# Side-chain replacements in a minibinder against an Anaerostipes RNA helicase

Target, an RNA helicase from Anaerostipes: MDNEQLLNSIYQNIQMVLETIPEIRKVTTDCDFKEVLNSHEQTYQNLLSVTRQRLDAEGYTPEEINELLKNYSEWMTKLKAMTDKSTSHLSEMCITGYTMGMIQSIQKWRQYCDASKDTLLLAQQLSIQHQKSIDSLKKYL

Starting binder: NEEEEKEIARLEQKKDNLQWRAQFIYQFFVRGGGGDNPPAVAFILLLLNAAAAVQKKIKKKKKKLQ

All structures here are computed, and the effects on binding are predictions drawn from them that no experiment has tested.

## Trial 1

The binder replacements Gln23→Arg, Phe24→Met, Phe29→Tyr and Pro39→Ala are together predicted to be very harmful. In the first helix of the starting binder, Gln23 rests on target Met100, Phe24 on target Met16, Gly97 and Met100, and Phe29 on target Trp75 and Leu79. Pro39, in the second helix, only grazes the target. The variant cannot be placed reliably, perhaps because this largely nonpolar fit is disturbed. The starting binder remains the parent sequence.

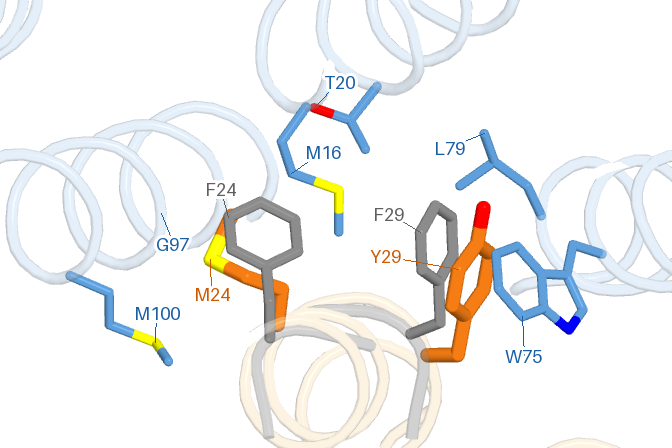
Phe24→Met and Phe29→Tyr near target Met16, Trp75, Leu79 and Met100, with old side chains gray, new ones orange and target residues blue. Only one of the repeated predictions is pictured each time, with dashes for its possible hydrogen bonds; the text follows the consensus of the predictions, so the two can differ.

## Trial 2

With Ala9→Leu, Asn17→Arg, Phe29→Val and Gly33→Leu, the binder scores far below the parent sequence, which is kept. Originally, Ala9 touches target Met1, Asn17 hydrogen-bonds to target Gln12, and loop residue Gly33 skims target Met82 and Met93. Enlarging all three while removing the Phe29 ring leaves no dependable binding mode, and the individual effects cannot be separated.

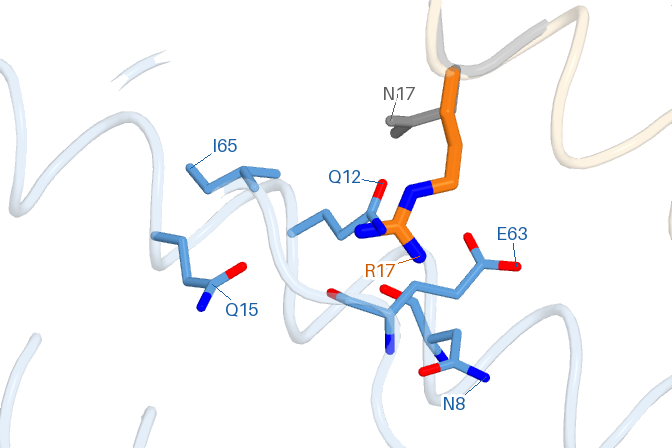
Asn17→Arg near target Asn8, Gln12 and Glu63, with the variant superposed on the parent's pose.

## Trial 3

Asp16→Arg and Phe43→Gly make predicted affinity fall sharply and are discarded. Asp16 forms a salt bridge with target Lys108, whereas Phe43 only brushes target Leu68. The variant has no convincing placement. Arginine might repel the lysine, and glycine might destabilize the binder's second helix.

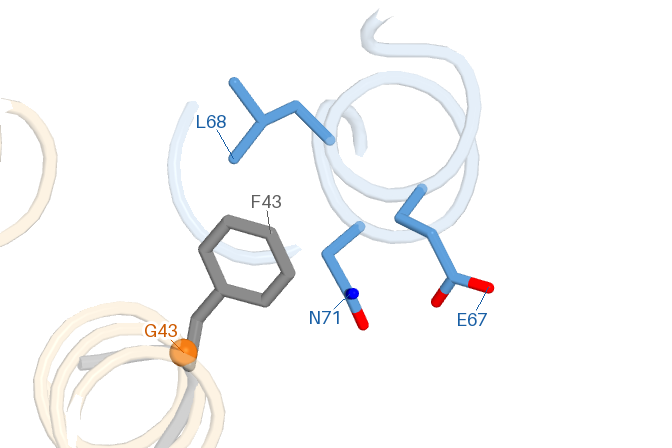
Phe43→Gly beside target Glu67, Leu68 and Asn71, with the variant overlaid on the parent's pose.

## Trial 4

A binder carrying Trp20→Phe, Phe24→Trp, Gly32→Ala and Phe43→Met is less likely to bind, by the model, and is set aside. It shifts on the target: position 20 leaves target Met16 and Gln104 for Trp75 and Met93, and the larger ring at 24 also reaches target Trp75. The hydrogen bonds from the Gly32 backbone to target His89 and from Asn17 to target Gln12 disappear. The new contacts apparently do not make up for those lost.

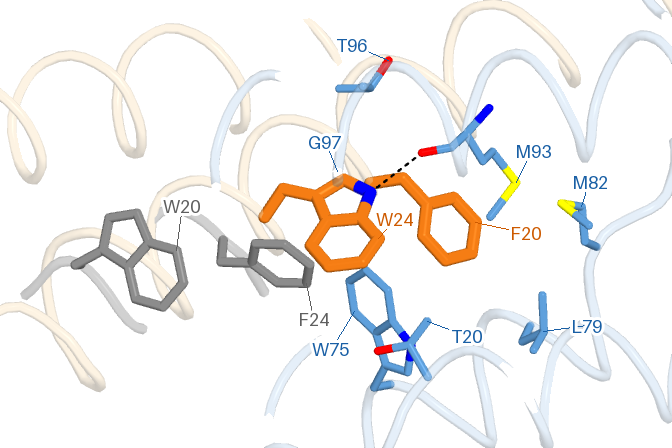
Phe24→Trp and Trp20→Phe with target Thr20, Trp75, Met93 and Thr96.

## Trial 5

After Lys6→Arg, Trp20→Ala, Phe24→Tyr and Asn37→His, predicted affinity falls steeply, so the parent sequence stands. There, Lys6 touches target Met1, Asn37 touches target Lys78, and Trp20 spans target Met16 and Gln104. Removing the large indole is a plausible cause, but the variant yields no reliable complex in which to check this.

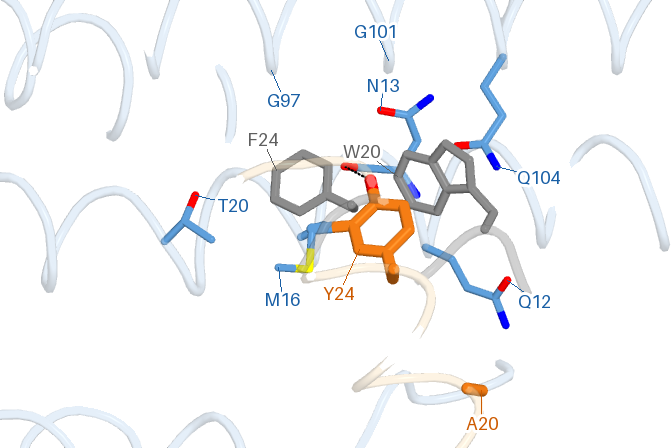
Phe24→Tyr and Trp20→Ala among target Met16, Thr20, Gly97 and Gln104.

## Trial 6

The single replacement Ile44→Ser is predicted to be helpful and enters the parent sequence. Neither side chain at this second-helix position makes a lasting contact with the target, and binder Asn37 loses its contact with target Lys78. The contacts do not explain the gain.

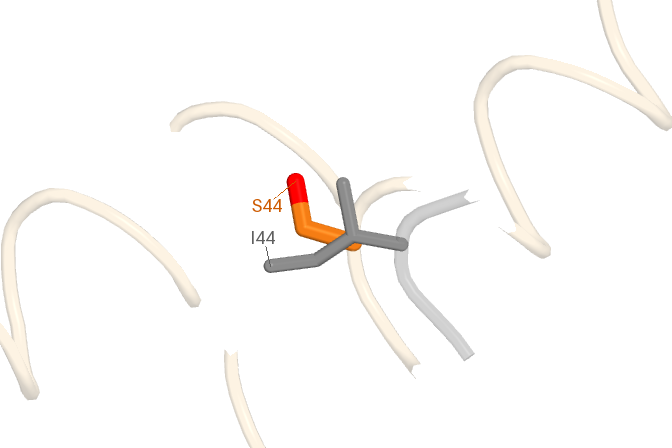
Ile44→Ser, with no target residue near enough to show.

## Trial 7

Trp20→Phe on its own scores far below the parent sequence and is dropped. Tryptophan covers target Asn13, Met16 and Gln104, while with phenylalanine the model finds no trustworthy arrangement. In this background, the broader ring seems necessary to seat the helix on this partly polar surface.

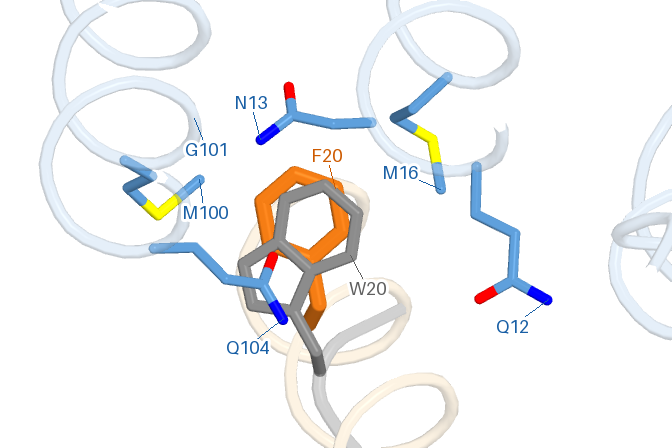
Trp20→Phe beside target Asn13, Met16 and Gln104.

## Trial 8

Combining Trp20→Phe, Gln23→Ala, Phe24→Tyr and Phe28→Val is predicted to be strongly harmful, and the parent sequence is unchanged. Tyr24 keeps the contacts of phenylalanine, but Phe20 misses target Asn13, Ala23 scarcely reaches target Met100, and Val28 gives up target Ile24 and only grazes Met93. The salt bridge from binder Arg21 to target Glu19 also goes. Shrinking several side chains at once probably leaves the interface underpacked.

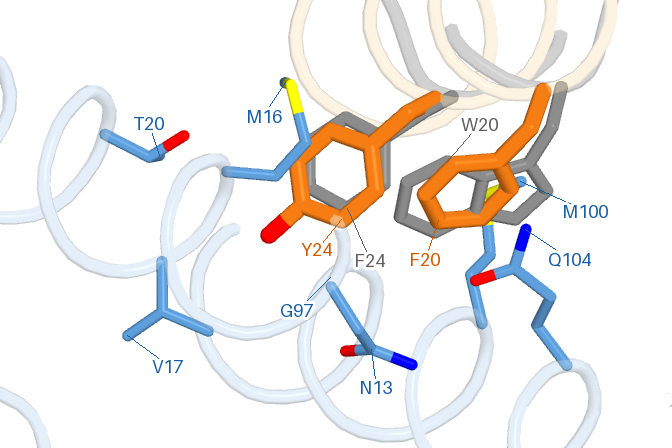
Phe24→Tyr and Trp20→Phe with target Asn13, Met16, Thr20, Met100 and Gln104.

## Trial 9

Asn17→Gln makes the binder much less likely to bind, by the model, and is not adopted here. The longer amide still hydrogen-bonds to and lies against target Gln12, and it additionally reaches target Met16. Nothing in these contacts accounts for so large a loss.

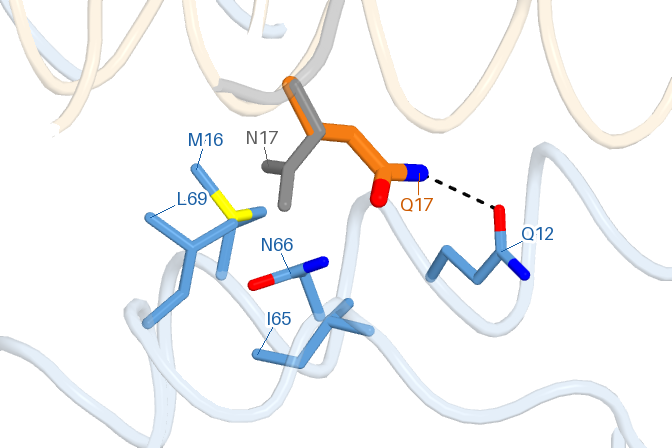
Asn17→Gln near target Gln12 and Met16, with the parent superposed on the variant's pose.

## Trial 10

With Gln13→Phe, Phe24→Tyr, Gln27→Tyr and Phe28→Val, predicted affinity rises, and all four are carried forward. Phe13 trades a hydrogen bond to the backbone of target Gln5 for broad packing across target Gln5, Asn8, Ser9, Gln12 and Glu63. Both tyrosines keep their predecessors' partners, although binder Gln23 leaves target Met100. Val28 sits on target Met93 and Thr96, and binder Phe29 now reaches target Thr20 and Ile24, possibly using room freed by the smaller valine. No single replacement can be credited.

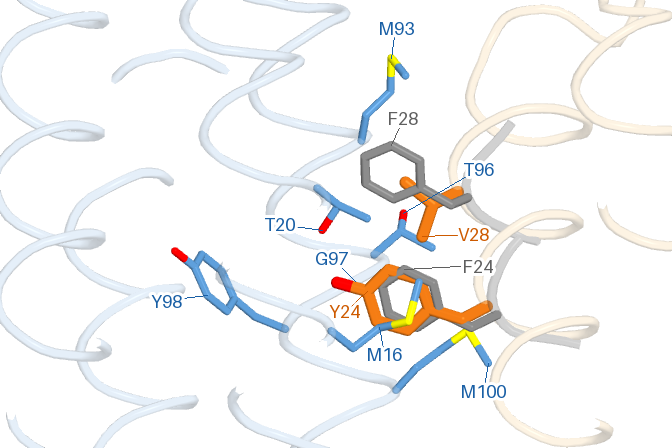
Phe24→Tyr and Phe28→Val against target Met16, Thr20, Met93, Thr96 and Met100.

## Trial 11

Phe29→Leu is predicted to be very harmful, so phenylalanine stays. Its ring lies among target Thr20, Ile24, Met76, Leu79 and Met93, whereas leucine reaches only target Trp75 and Leu79. Binder Phe43 also loses target Tyr72. Hydrophobicity alone appears insufficient, as this pocket seems to need the reach of the ring.

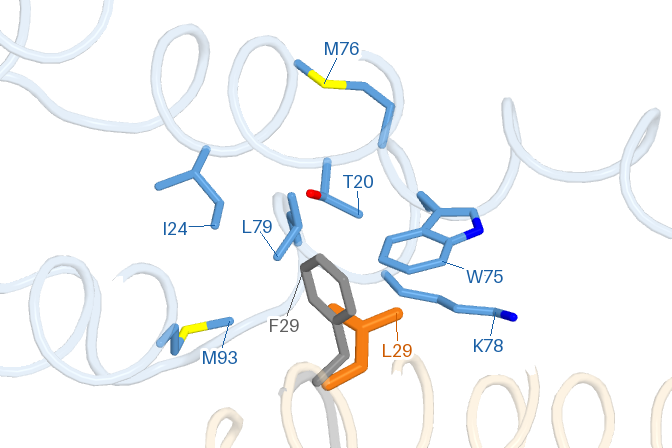
Phe29→Leu amid target Thr20, Ile24, Trp75, Leu79 and Met93.

## Trial 12

The pair Asn17→Gln and Arg21→Gln scores above the parent sequence and is incorporated into it. Gln17 hydrogen-bonds to target Gln12 and Gln104. Gln21 forfeits the salt bridge to target Glu19 but keeps arginine's other contacts, adding target Leu69 and a hydrogen bond to the backbone of target Asn66. Binder Leu18 and Trp20 gain target Asn66 and Met100, respectively. Given trial 9, the value of Gln17 seems to depend on its surroundings, either Gln21 or the replacements from trial 10.

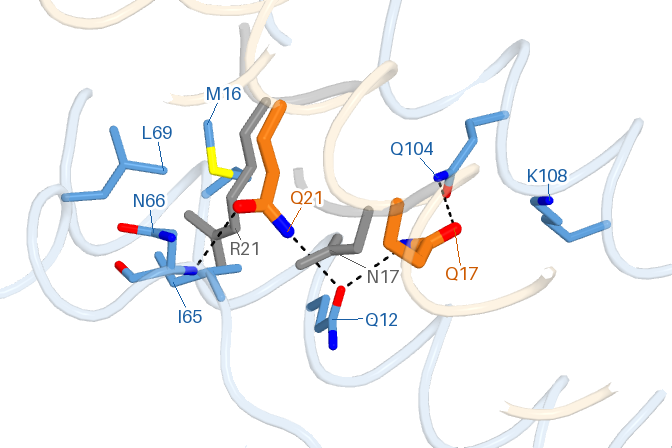
Arg21→Gln and Asn17→Gln with target Gln12, Asn66, Leu69 and Gln104.

## Trial 13

Tyr24→Phe with Pro39→Gly is predicted to be harmless but brings no gain, so the parent sequence is retained. Phe24 loses the hydrogen bond to target Thr20 yet covers the same residues, and Gly39 gives up proline's contact with target Trp75. The ring at position 24 therefore appears to matter more than its hydroxyl.

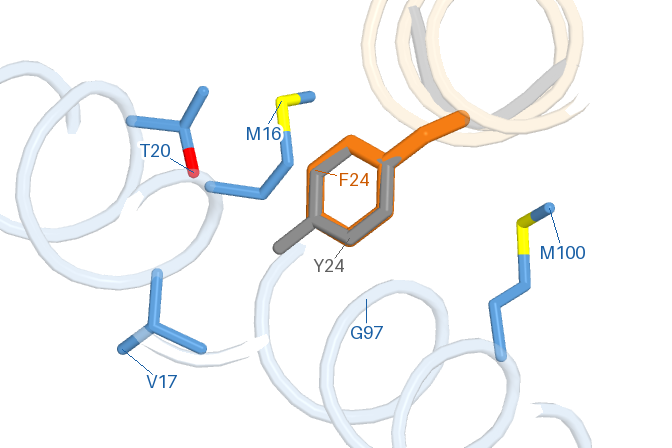
Tyr24→Phe beside target Met16, Thr20, Gly97 and Met100.

## Trial 14

Phe13→Gln, Gln17→Phe, Tyr24→Phe and Phe43→Pro lower predicted affinity and are not kept. Position 13 retreats to target Gln5, and Phe17, although it covers target Asn8, Ser9 and Gln12, cannot make the amide's hydrogen bonds. Pro43 retains target Tyr72 but loses Leu68 and Leu69, and it may also distort its helix. Any of these changes could contribute.

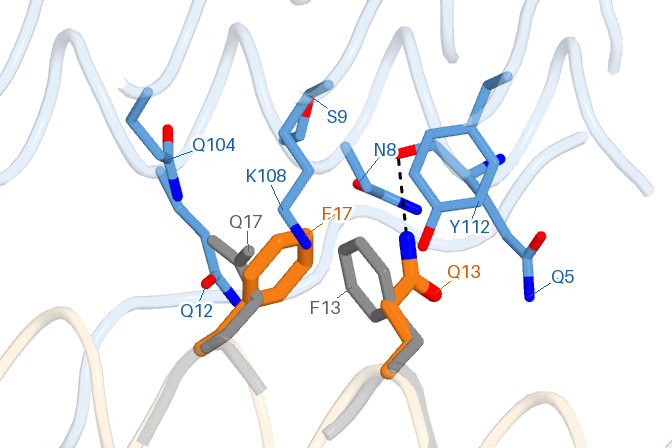
Phe13→Gln and Gln17→Phe near target Gln5, Asn8, Ser9, Gln12 and Gln104.

## Trial 15

The variant with Trp20→Asn and Gln21→Met scores below the parent sequence and is discarded. Of tryptophan's target partners, Asn13, Met16, Met100 and Gln104, asparagine keeps only the last. Met21 meets target Met16 and Tyr72 but lacks the hydrogen bonds to target Gln12 and Asn66, and binder Gln17 loses its bond to target Gln104. Reduced packing and a thinner polar network are both plausible causes.

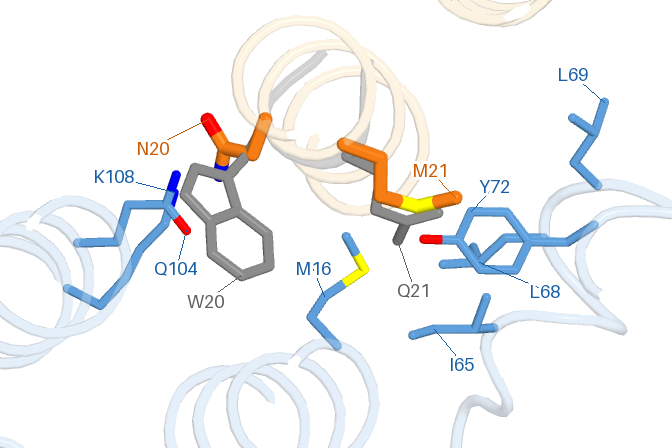
Gln21→Met and Trp20→Asn with target Met16, Ile65, Tyr72 and Gln104.

## Trial 16

Lys6→Tyr, Val28→Asn, Gly32→Ala and Pro39→Val leave the binder far less likely to bind, by the model, and none is retained. In the parent sequence, Val28 lies on target Met93 and Thr96, a helical turn from the backbone bond between Gly32 and target His89. A polar amide may suit that patch poorly, but without a credible complex this remains conjecture.

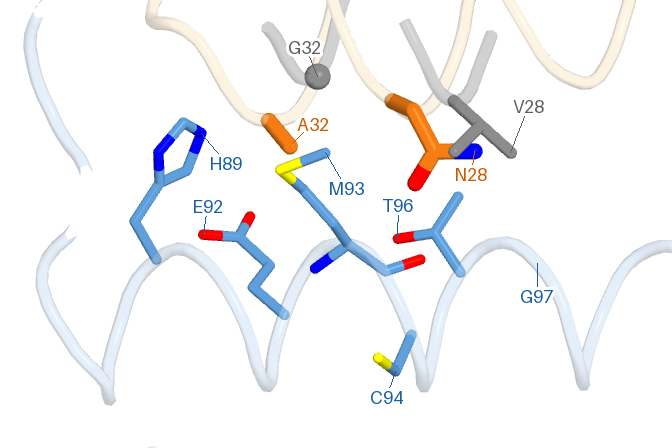
Val28→Asn and Gly32→Ala near target His89, Met93 and Thr96.

## Trial 17

With Phe13→Asn, Trp20→Phe, Gly32→Ala and Phe43→Met, predicted affinity is about unchanged, and the parent sequence stays. Asn13 exchanges broad packing for hydrogen bonds to target Gln5 and Tyr112, while Phe20 holds only target Met100 and Gln104. Ala32 preserves the bond to target His89 and adds target Met93, and Met43 adds target Trp75. These gains, or the replacements adopted since trial 7, may explain why Phe20 is now tolerated.

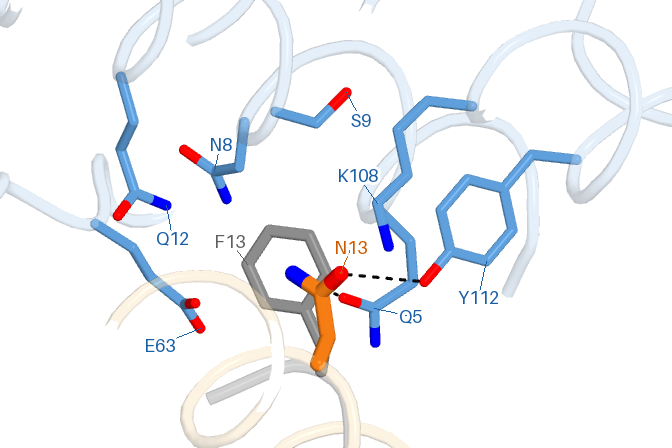
Phe13→Asn beside target Gln5, Asn8, Ser9 and Tyr112.

## Trial 18

Lys6→Arg scores about level with the parent sequence and is not taken up. Both long, positively charged side chains rest against target Met1, which suggests that either serves at this end of the helix.

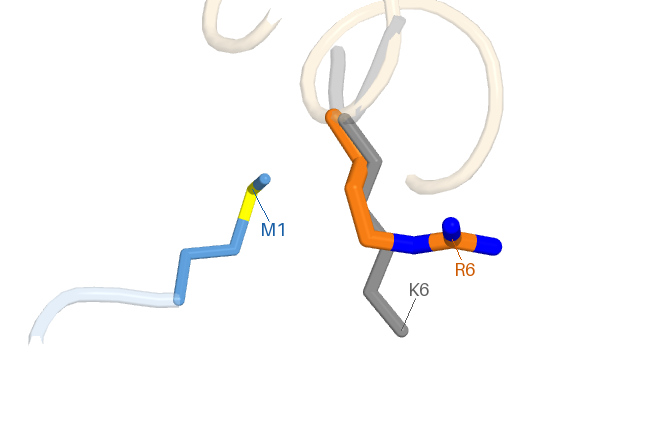
Lys6→Arg next to target Met1.

## Final design and target preferences

The best design is that of trial 12: NEEEEKEIARLEFKKDQLQWQAQYIYYVFVRGGGGDNPPAVAFSLLLLNAAAAVQKKIKKKKKKLQ

It carries Gln13→Phe, Asn17→Gln, Arg21→Gln, Phe24→Tyr, Gln27→Tyr, Phe28→Val and Ile44→Ser. It scores far above the starting binder, and its interface is predicted with confidence.

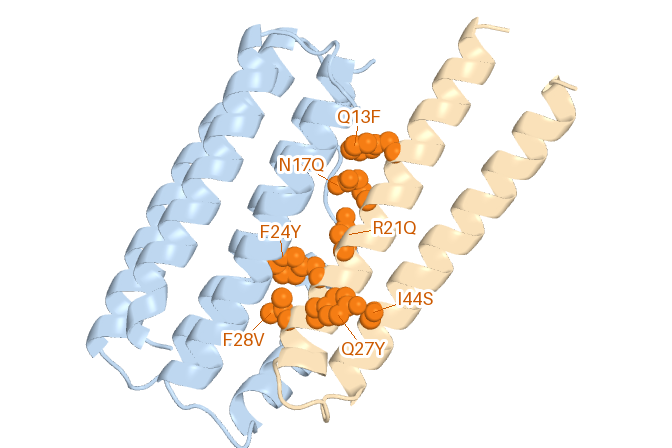
The final complex, with the target pale blue, the binder pale orange and side chains that differ from the start as orange spheres.

The predictions favor a binder whose first helix lays aromatic side chains on the target's methionine-rich surface. Single replacements support Phe29, in the pocket formed by target Ile24, Leu79 and Met93, and Trp20, over target Met16 and Gln104. Position 24 accepts tyrosine or phenylalanine. Phe13, Tyr27 and the compact Val28 are favored as part of a group, and asparagine at 13 is tolerated in one combination.

Polar contacts complete the modeled fit: binder Gln17 and Gln21, favored as a pair, bond to target Gln12, Asp16 pairs with target Lys108, and the backbone of a small residue at 32 bonds to target His89. On the binder's second helix, phenylalanine or methionine at 43 covers target Leu68, Leu69 and Tyr72, while Ser44 is favored for reasons the contacts do not reveal.

The predictions argue against shrinking Phe29, and against shrinking Trp20 or lengthening Asn17 without supporting changes. Less certainly, because these occur only in combinations, they disfavor charge reversal at 16, nonpolar residues at 17 or 21, asparagine at 28, and glycine or proline at 43.